# Interface chemistry of a nanobody designed against a DUF2508 family protein

The target was a DUF2508 family protein from Paenibacillus spiritus: MCWWRKESTAGRSKREAVPEDWGHVVRDVHAARMDWERAYLMFDEAVGQDQIDYAIYILEAAERKYQIQLKQAKKLSAEQGLLGE

The starting nanobody, numbered sequentially along its chain, was: QVQLQESGGGLVQAGGSLRLSCAASGRTFLIPYMGWFRQAPGKEREFVATVRISGGSTVYADFVKGRFTLSRDNAKNMVYLQMNSLKPEDTAVYYCGASVMRFGPGDEENYNYWGQGTQVTVSS

Computed backbone of the complex, before any changes:
Amino acid sequence: MCWWRKESTAGRSKREAVPEDWGHVVRDVHAARMDWERAYLMFDEAVGQDQIDYAIYILEAAERKYQIQLKQAKKLSAEQGLLGE
Amino acid sequence: QVQLQESGGGLVQAGGSLRLSCAASGRTFLIPYMGWFRQAPGKEREFVATVRISGGSTVYADFVKGRFTLSRDNAKNMVYLQMNSLKPEDTAVYYCGASVMRFGPGDEENYNYWGQGTQVTVSS
């Protein structure tokens, strides 16, 4: 279970609401992970040097986007005291 | 596109040693990390150790610091986990994993390829 999914669900009790911007950030992380998964499938299915080369660029871009979104979520979580870790 | 096969598990007395091996084959040229996770009965799979294929730097879980050594042989697409000073709590199925991310090397979600696992049993 990803730490950002765990904290969005585990830190939200019925008596306590998370800030609105945390919800958007979590959705953006999830979307970036899904985009990366699709790029990885394209790489996994690529046949021939040209297709493989193209898929590598797409995969690396998606990986970077996902990492950027994770960094944003980690920064916001720390600023709002959502992570004790 | 990547296949992983573990070997080297077995039964050993506490204080003993084992060496696990993992062979990678297939489309291996972009694997950032190869490493080991373990799963004891009734527990979640946990990170043990991983090595960066480019450059050879290693990361170890806190509980194995000093007892296990991870190494690699890039010519053979192999990684090895030398486990020394084994304890009964090290008893688990050990899984070789190959990462697909260049970050978060201890995070299970960044590993797409897994072997079938090899049993390590440490008797007291």

All structures and binding outcomes were computational predictions, and none was measured experimentally.

## The CDR1 and CDR3 contacts

The first variant was p.Phe29Ile/p.Leu30Lys/p.Gly55Asp. Binder Phe29 had rested on target Phe43, and binder Leu30 on Phe43 and Ile56, while Gly55 had no lasting contact. For this variant, predicted binding deteriorated. The nanobody could not be placed reliably, leaving the cause unresolved.

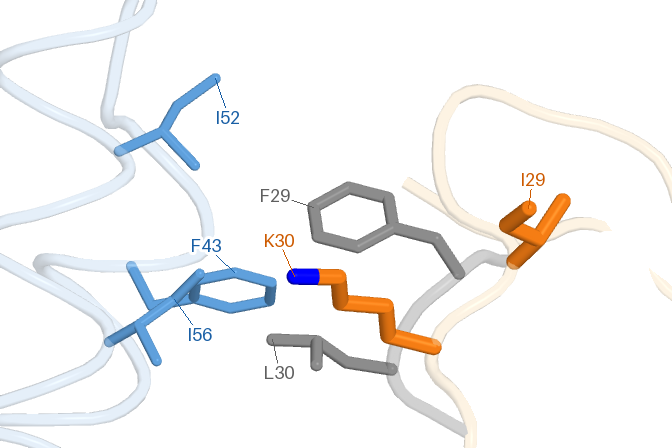
Mutations p.Leu30Lys/p.Phe29Ile overlaid on the parent pose near target Phe43 and Ile56, with old side chains gray, new ones orange and target residues blue. Each close-up shows one of several predicted models, with close polar atoms joined by dashes; some don't hold up in repeat predictions, and the text doesn't count them.

In p.Arg27Leu/p.Val100Thr/p.Arg102Glu, the outgoing Arg27 had hydrogen-bonded to the target backbone at Phe43 and Ala46, Val100 had touched target Trp36 and Tyr40, and Arg102 had formed a salt bridge with target Glu63. The expectation was that these mutations weakened binding. No dependable complex emerged, but lost hydrogen bonds and repulsion between glutamates were plausible causes.

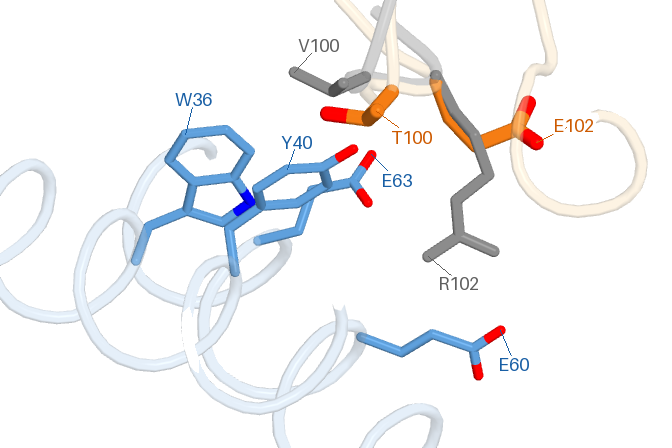
Mutations p.Val100Thr/p.Arg102Glu overlaid on the parent pose near target Trp36, Tyr40 and Glu63.

Variant p.Leu30Lys/p.Arg52Ser/p.Asn112Pro replaced the leucine on target Phe43 and Ile56, an arginine without a stable partner, and an asparagine that grazed target Tyr40. In a word, the prediction was worse. Placement was uncertain, although proline may have distorted the CDR3 backbone.

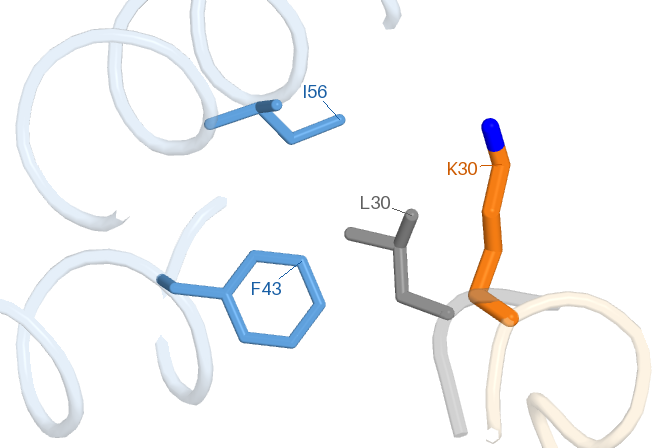
Mutation p.Leu30Lys overlaid on the parent pose near target Phe43 and Ile56.

In p.Pro32Ala/p.Met101Ser/p.Asn112Gln, only the methionine had made substantial contact, with target Trp36, Glu63 and Tyr66. Relative to the parent sequence, this variant was predicted to bind worse. It lacked a credible pose; serine was perhaps too short to fill the methionine's space.

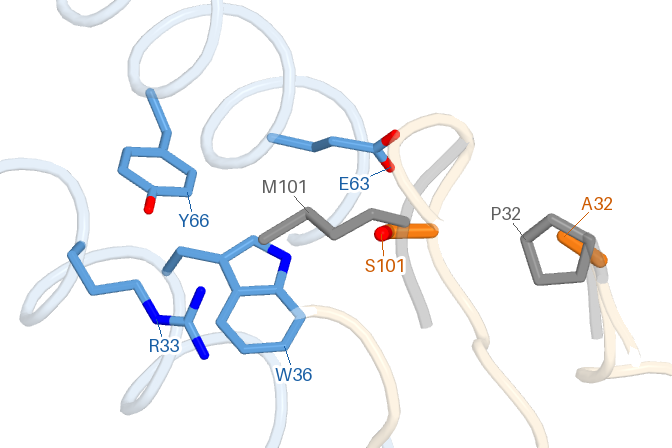
Mutations p.Met101Ser/p.Pro32Ala overlaid on the parent pose near target Trp36, Glu63 and Tyr66.

Variant p.Phe29Ile/p.Leu30Lys/p.Pro32Ala changed two hydrophobic residues on target Phe43 and a nearby proline with no lasting contact. The result was a large improvement in predicted binding, and this became the parent sequence. Binder Ile29 and Lys30 preserved the packing, and Lys30 added a salt bridge to target Glu60. In CDR3, Glu109, Asn110 and Asn112 gained contacts with target Cys2, Arg33 and Trp36, respectively, while Val100 left target Tyr40.

Lysine seemed suited to this site, offering a hydrocarbon stem for packing and a charged tip for the neighboring acid. However, the same mutations at 29 and 30 had fared worse alongside p.Gly55Asp. Binder Ala32 may have let the loop accommodate them, though no variant isolated its effect.

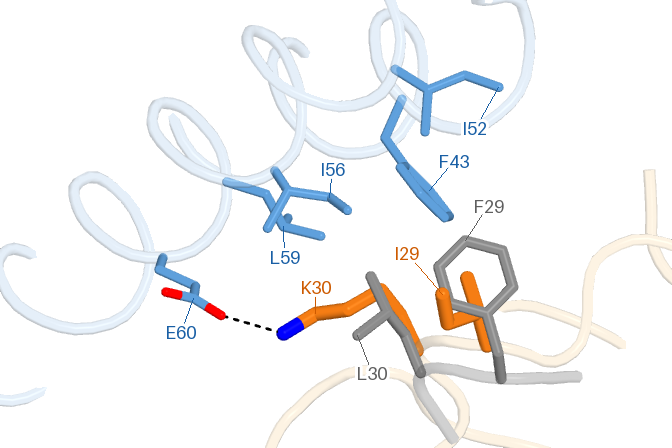
Mutations p.Leu30Lys/p.Phe29Ile near target Phe43, Ile56 and Glu60.

## CDR3 and the surface around target Glu63

Variant p.Lys30Gly/p.Met101Asn/p.Asn112Gly replaced the lysine paired with target Glu60 and two residues lying against target Trp36. For this variant, predicted binding deteriorated sharply. No reliable arrangement was found, possibly because the glycines removed packing and loosened both loops while asparagine substituted poorly for nonpolar methionine.

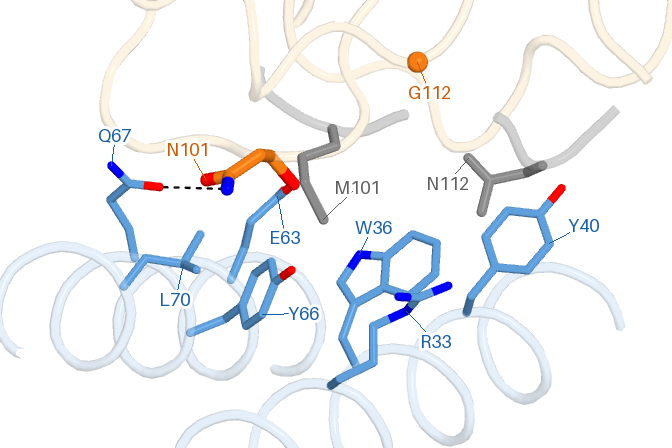
Mutations p.Met101Asn/p.Asn112Gly near target Trp36, Tyr40 and Tyr66.

In p.Arg102Ser/p.Phe103Met/p.Tyr113Arg, the arginine had paired with target Glu63, the phenylalanine had covered target Glu63, Tyr66, Gln67 and Leu70, and the tyrosine had engaged target Tyr40 and Asp44. The mutations were expected to weaken binding. Binder Ser102 hydrogen-bonded to target Glu63 and Gln67, and Arg113 paired with target Asp44, but Met103 touched only target Gln67 and Lys30 lost its salt bridge. The new polar contacts apparently could not offset this and the lost aromatic packing.

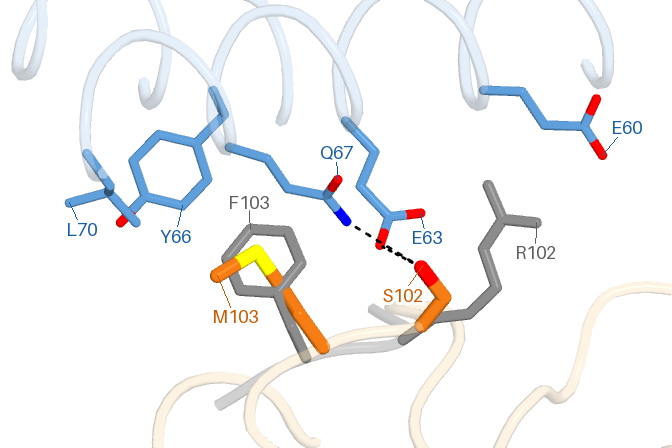
Mutations p.Phe103Met/p.Arg102Ser near target Glu63, Tyr66, Gln67 and Leu70.

Variant p.Arg52Ser/p.Gly55Asp/p.Arg102His altered two CDR2 residues without stable contacts and the arginine lying against target Glu60 and Glu63. Put in one word, predicted binding was better, and the variant became the parent sequence. Binder His102 packed against target Glu63 and hydrogen-bonded to it in place of the salt bridge. The compact ring may have fitted better, although indirect CDR2 effects could not be excluded.

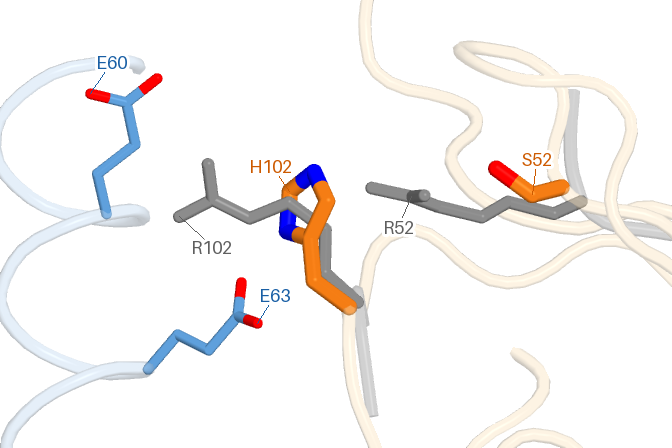
Mutations p.Arg102His/p.Arg52Ser, shown with target Glu60 and Glu63.

## The aromatic patch and its charged rim

In p.Ile29Arg/p.Asn110Asp/p.Tyr113Asn, the isoleucine had touched target Phe43, while the asparagine and tyrosine had hydrogen-bonded to target Arg33 and Asp44, respectively. Relative to the parent sequence, predicted binding was far worse. The pose was unresolved, but placing a charge at a hydrophobic contact was one possible cause.

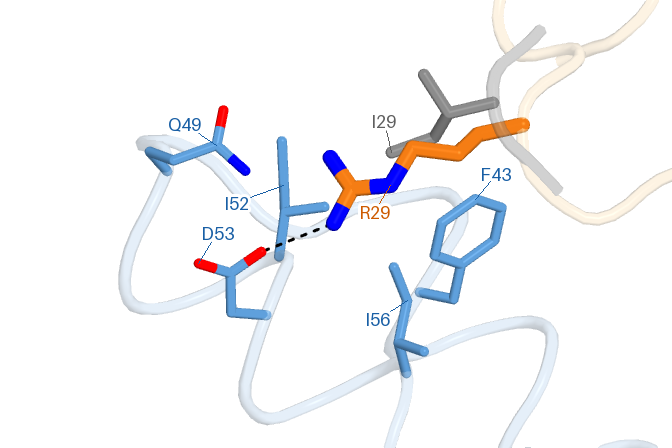
Mutation p.Ile29Arg near target Phe43, Ile52 and Ile56.

Variant p.Val100Trp/p.His102Arg/p.Asn112Phe replaced the valine on target Trp36 and Leu59, the histidine on target Glu63, and the asparagine on target Trp36 and Tyr40. The conclusion was that computed binding deteriorated greatly. No convincing complex formed; two added aromatic groups may have crowded target Trp36.

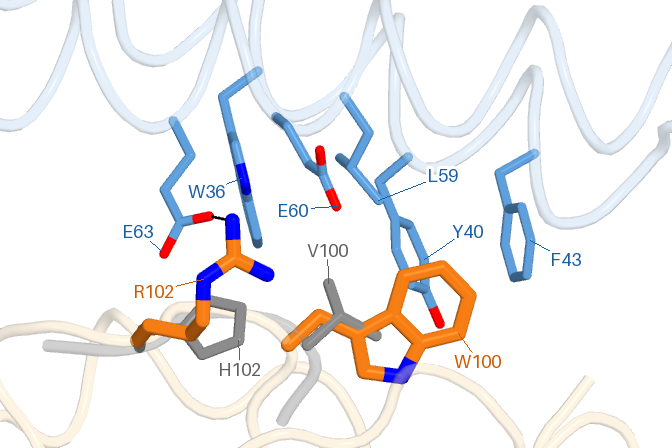
Mutations p.Val100Trp/p.His102Arg near target Trp36, Leu59 and Glu63.

In p.Lys30Leu/p.Asn110Glu/p.Asn112Arg, the original residues had engaged target Glu60, Arg33, and Trp36 with Tyr40, respectively. For this variant, predicted binding fell steeply. Its contacts could not be assigned, although leucine could not have maintained the salt bridge to target Glu60.

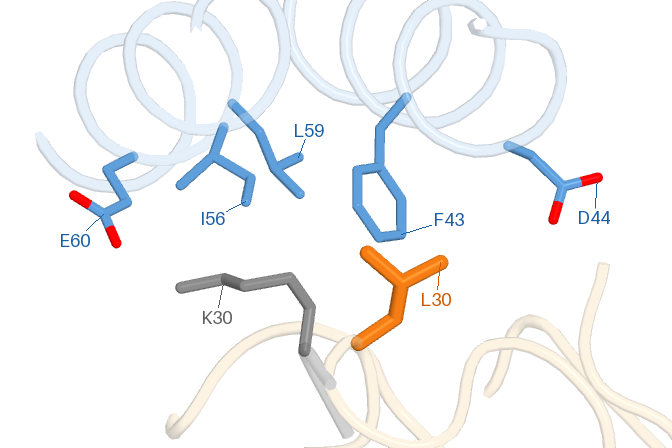
Mutation p.Lys30Leu overlaid on the parent pose near target Phe43, Ile56 and Glu60.

Variant p.Lys30Asn/p.Asn112Lys/p.Tyr113Asn exchanged the lysine paired with target Glu60 and two residues resting on target Tyr40. The expectation was that binding remained about the same, and the parent sequence was retained. Binder Asn30 still packed against target Phe43 and Ile56, Lys112 paired with target Glu37 despite approaching the like-charged Arg33, and binder Asn113 hydrogen-bonded to target Tyr40. The salt bridge at position 30 thus seemed dispensable, at least with a polar replacement and a new bridge elsewhere.

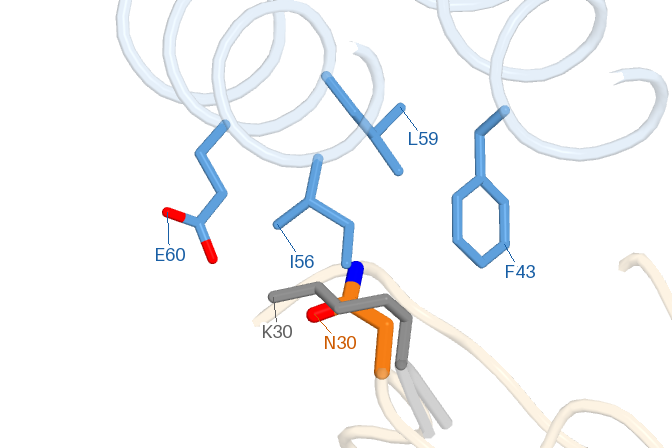
Mutation p.Lys30Asn near target Phe43, Ile56 and Glu60.

In p.Arg27Asn/p.Ile29Val/p.Tyr113Gly, the arginine had held the target backbone at Phe43 and Ala46, the isoleucine had touched Phe43, and the tyrosine had engaged target Tyr40 and Asp44. In a word, modelled binding was worse. Binder Asn27 and Val29 still met target Phe43, and Asn27 hydrogen-bonded to target Asp44, but the backbone bonds disappeared and Gly113 had no stable partner. Either loss could have contributed.

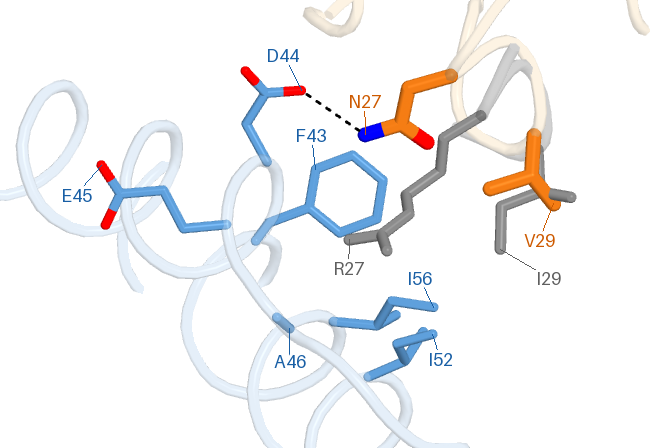
Mutations p.Arg27Asn/p.Ile29Val near target Phe43, Asp44 and Ala46.

Variant p.Val100Phe/p.His102Arg/p.Tyr113Gln changed the valine on target Trp36 and Leu59 and the hydrogen-bonding partners of target Glu63 and Asp44. Relative to the parent sequence, it was predicted to bind similarly and was not adopted. Binder Phe100 reached target Trp36, Tyr40 and Phe43, Arg102 bridged target Glu60 and Glu63, and Gln113 hydrogen-bonded to target Tyr40. Contacts lost by binder Met101, Asn110 and Asn112 may have cancelled these gains.

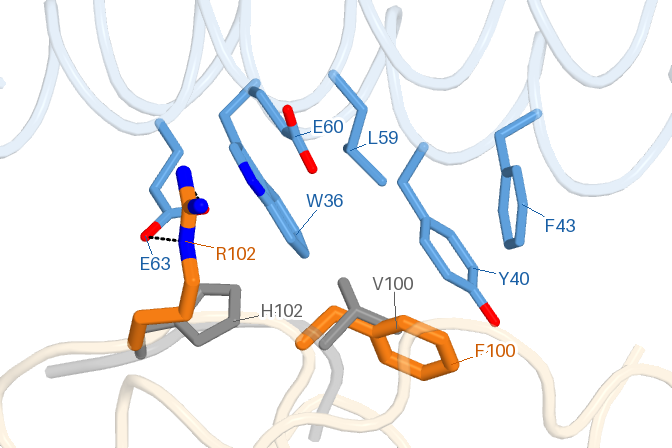
Mutations p.Val100Phe/p.His102Arg near target Trp36, Tyr40, Phe43 and Glu63.

Variant p.Val100Phe/p.Glu109Trp/p.Tyr113Gln repeated two of those mutations and replaced the glutamate bonded to the backbone of target Met1 and Cys2. The finding was that predicted binding held roughly steady, leaving the parent sequence in place. Binder Phe100 and Gln113 made the same contacts as in the preceding variant, while Trp109 lay against target Cys2 and Arg5 and kept a backbone hydrogen bond with target Arg33. Added packing apparently balanced the lost hydrogen bonds.

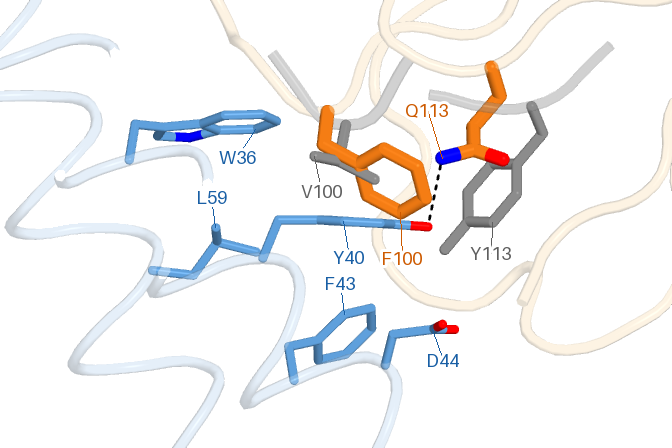
Mutations p.Val100Phe/p.Tyr113Gln near target Trp36, Tyr40, Phe43 and Asp44.

## CDR1 between target Phe43 and Glu60

Variant p.Ile29Phe/p.Lys30Leu/p.His102Arg restored starting residues at positions contacting target Phe43, Glu60 and Glu63. For this variant, predicted binding deteriorated severely. No trustworthy pose remained. Because binder Arg102 had been tolerated in other variants, the CDR1 reversions were the likelier cause.

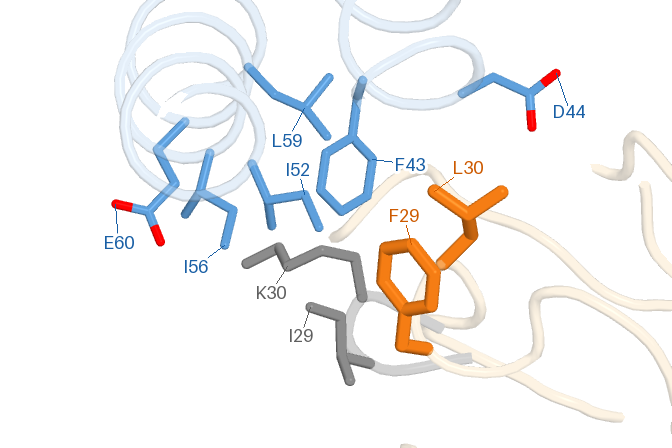
Mutations p.Lys30Leu/p.Ile29Phe near target Phe43, Ile56 and Glu60.

In p.Lys30Leu/p.Ser52Arg/p.Asn112Pro, the lysine had paired with target Glu60, the serine had lacked a stable partner, and the asparagine had touched target Trp36 and Tyr40. The mutations were expected to weaken binding greatly. Placement was again uncertain. Proline may have strained CDR3, but every return to binder Leu30 had accompanied a large decline, suggesting that this site preferred a polar tip.

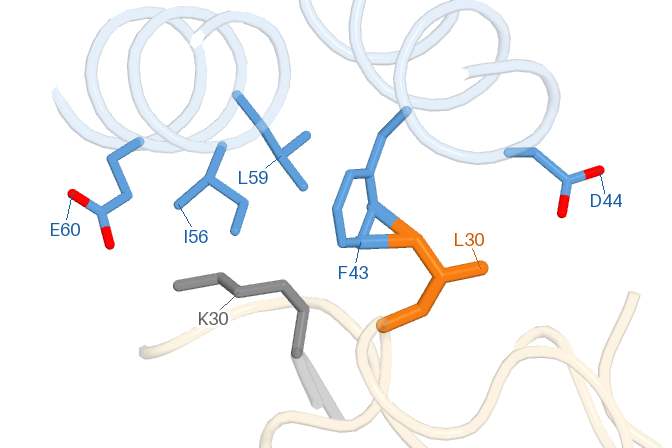
Mutation p.Lys30Leu near target Phe43, Ile56 and Glu60.

## The interface as a whole

The best design, p.Phe29Ile/p.Leu30Lys/p.Pro32Ala/p.Arg52Ser/p.Gly55Asp/p.Arg102His, was predicted to bind far better than the starting nanobody: QVQLQESGGGLVQAGGSLRLSCAASGRTIKIAYMGWFRQAPGKEREFVATVSISDGSTVYADFVKGRFTLSRDNAKNMVYLQMNSLKPEDTAVYYCGASVMHFGPGDEENYNYWGQGTQVTVSS

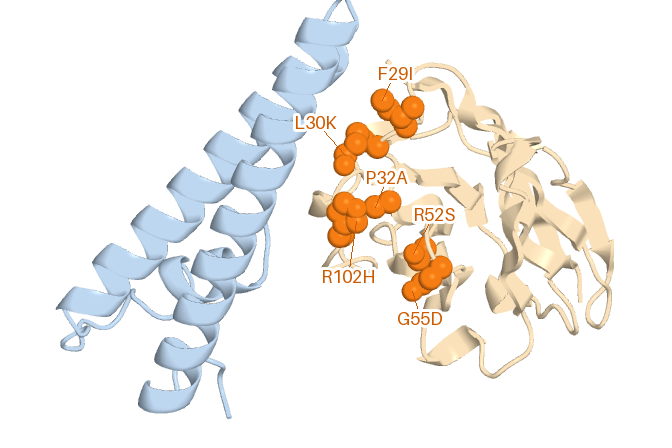
The final complex, with the target pale blue, the binder pale orange and mutated side chains as orange spheres.

In binder CDR1, the predictions favored Arg27 against the target backbone, aliphatic Ile29 on target Phe43, and a residue at 30 that combined packing with a polar end near target Glu60, all alongside binder Ala32. In CDR3, they favored nonpolar Met101 and aromatic Phe103 around target Tyr66, with histidine or arginine at 102 to engage target Glu63. Binder position 100 accepted valine or phenylalanine against target Trp36, position 112 asparagine or lysine, and position 113 a neutral hydrogen-bonding side chain, while 109 tolerated tryptophan.

The predictions disfavored binders carrying a shorter residue at 27, arginine at 29, leucine or glycine at 30, tryptophan at 100, small polar residues at 101, glutamate at 102, methionine at 103, proline at 112, or glycine at 112 or 113. Because mutations were always made in combination, each preference remained an inference.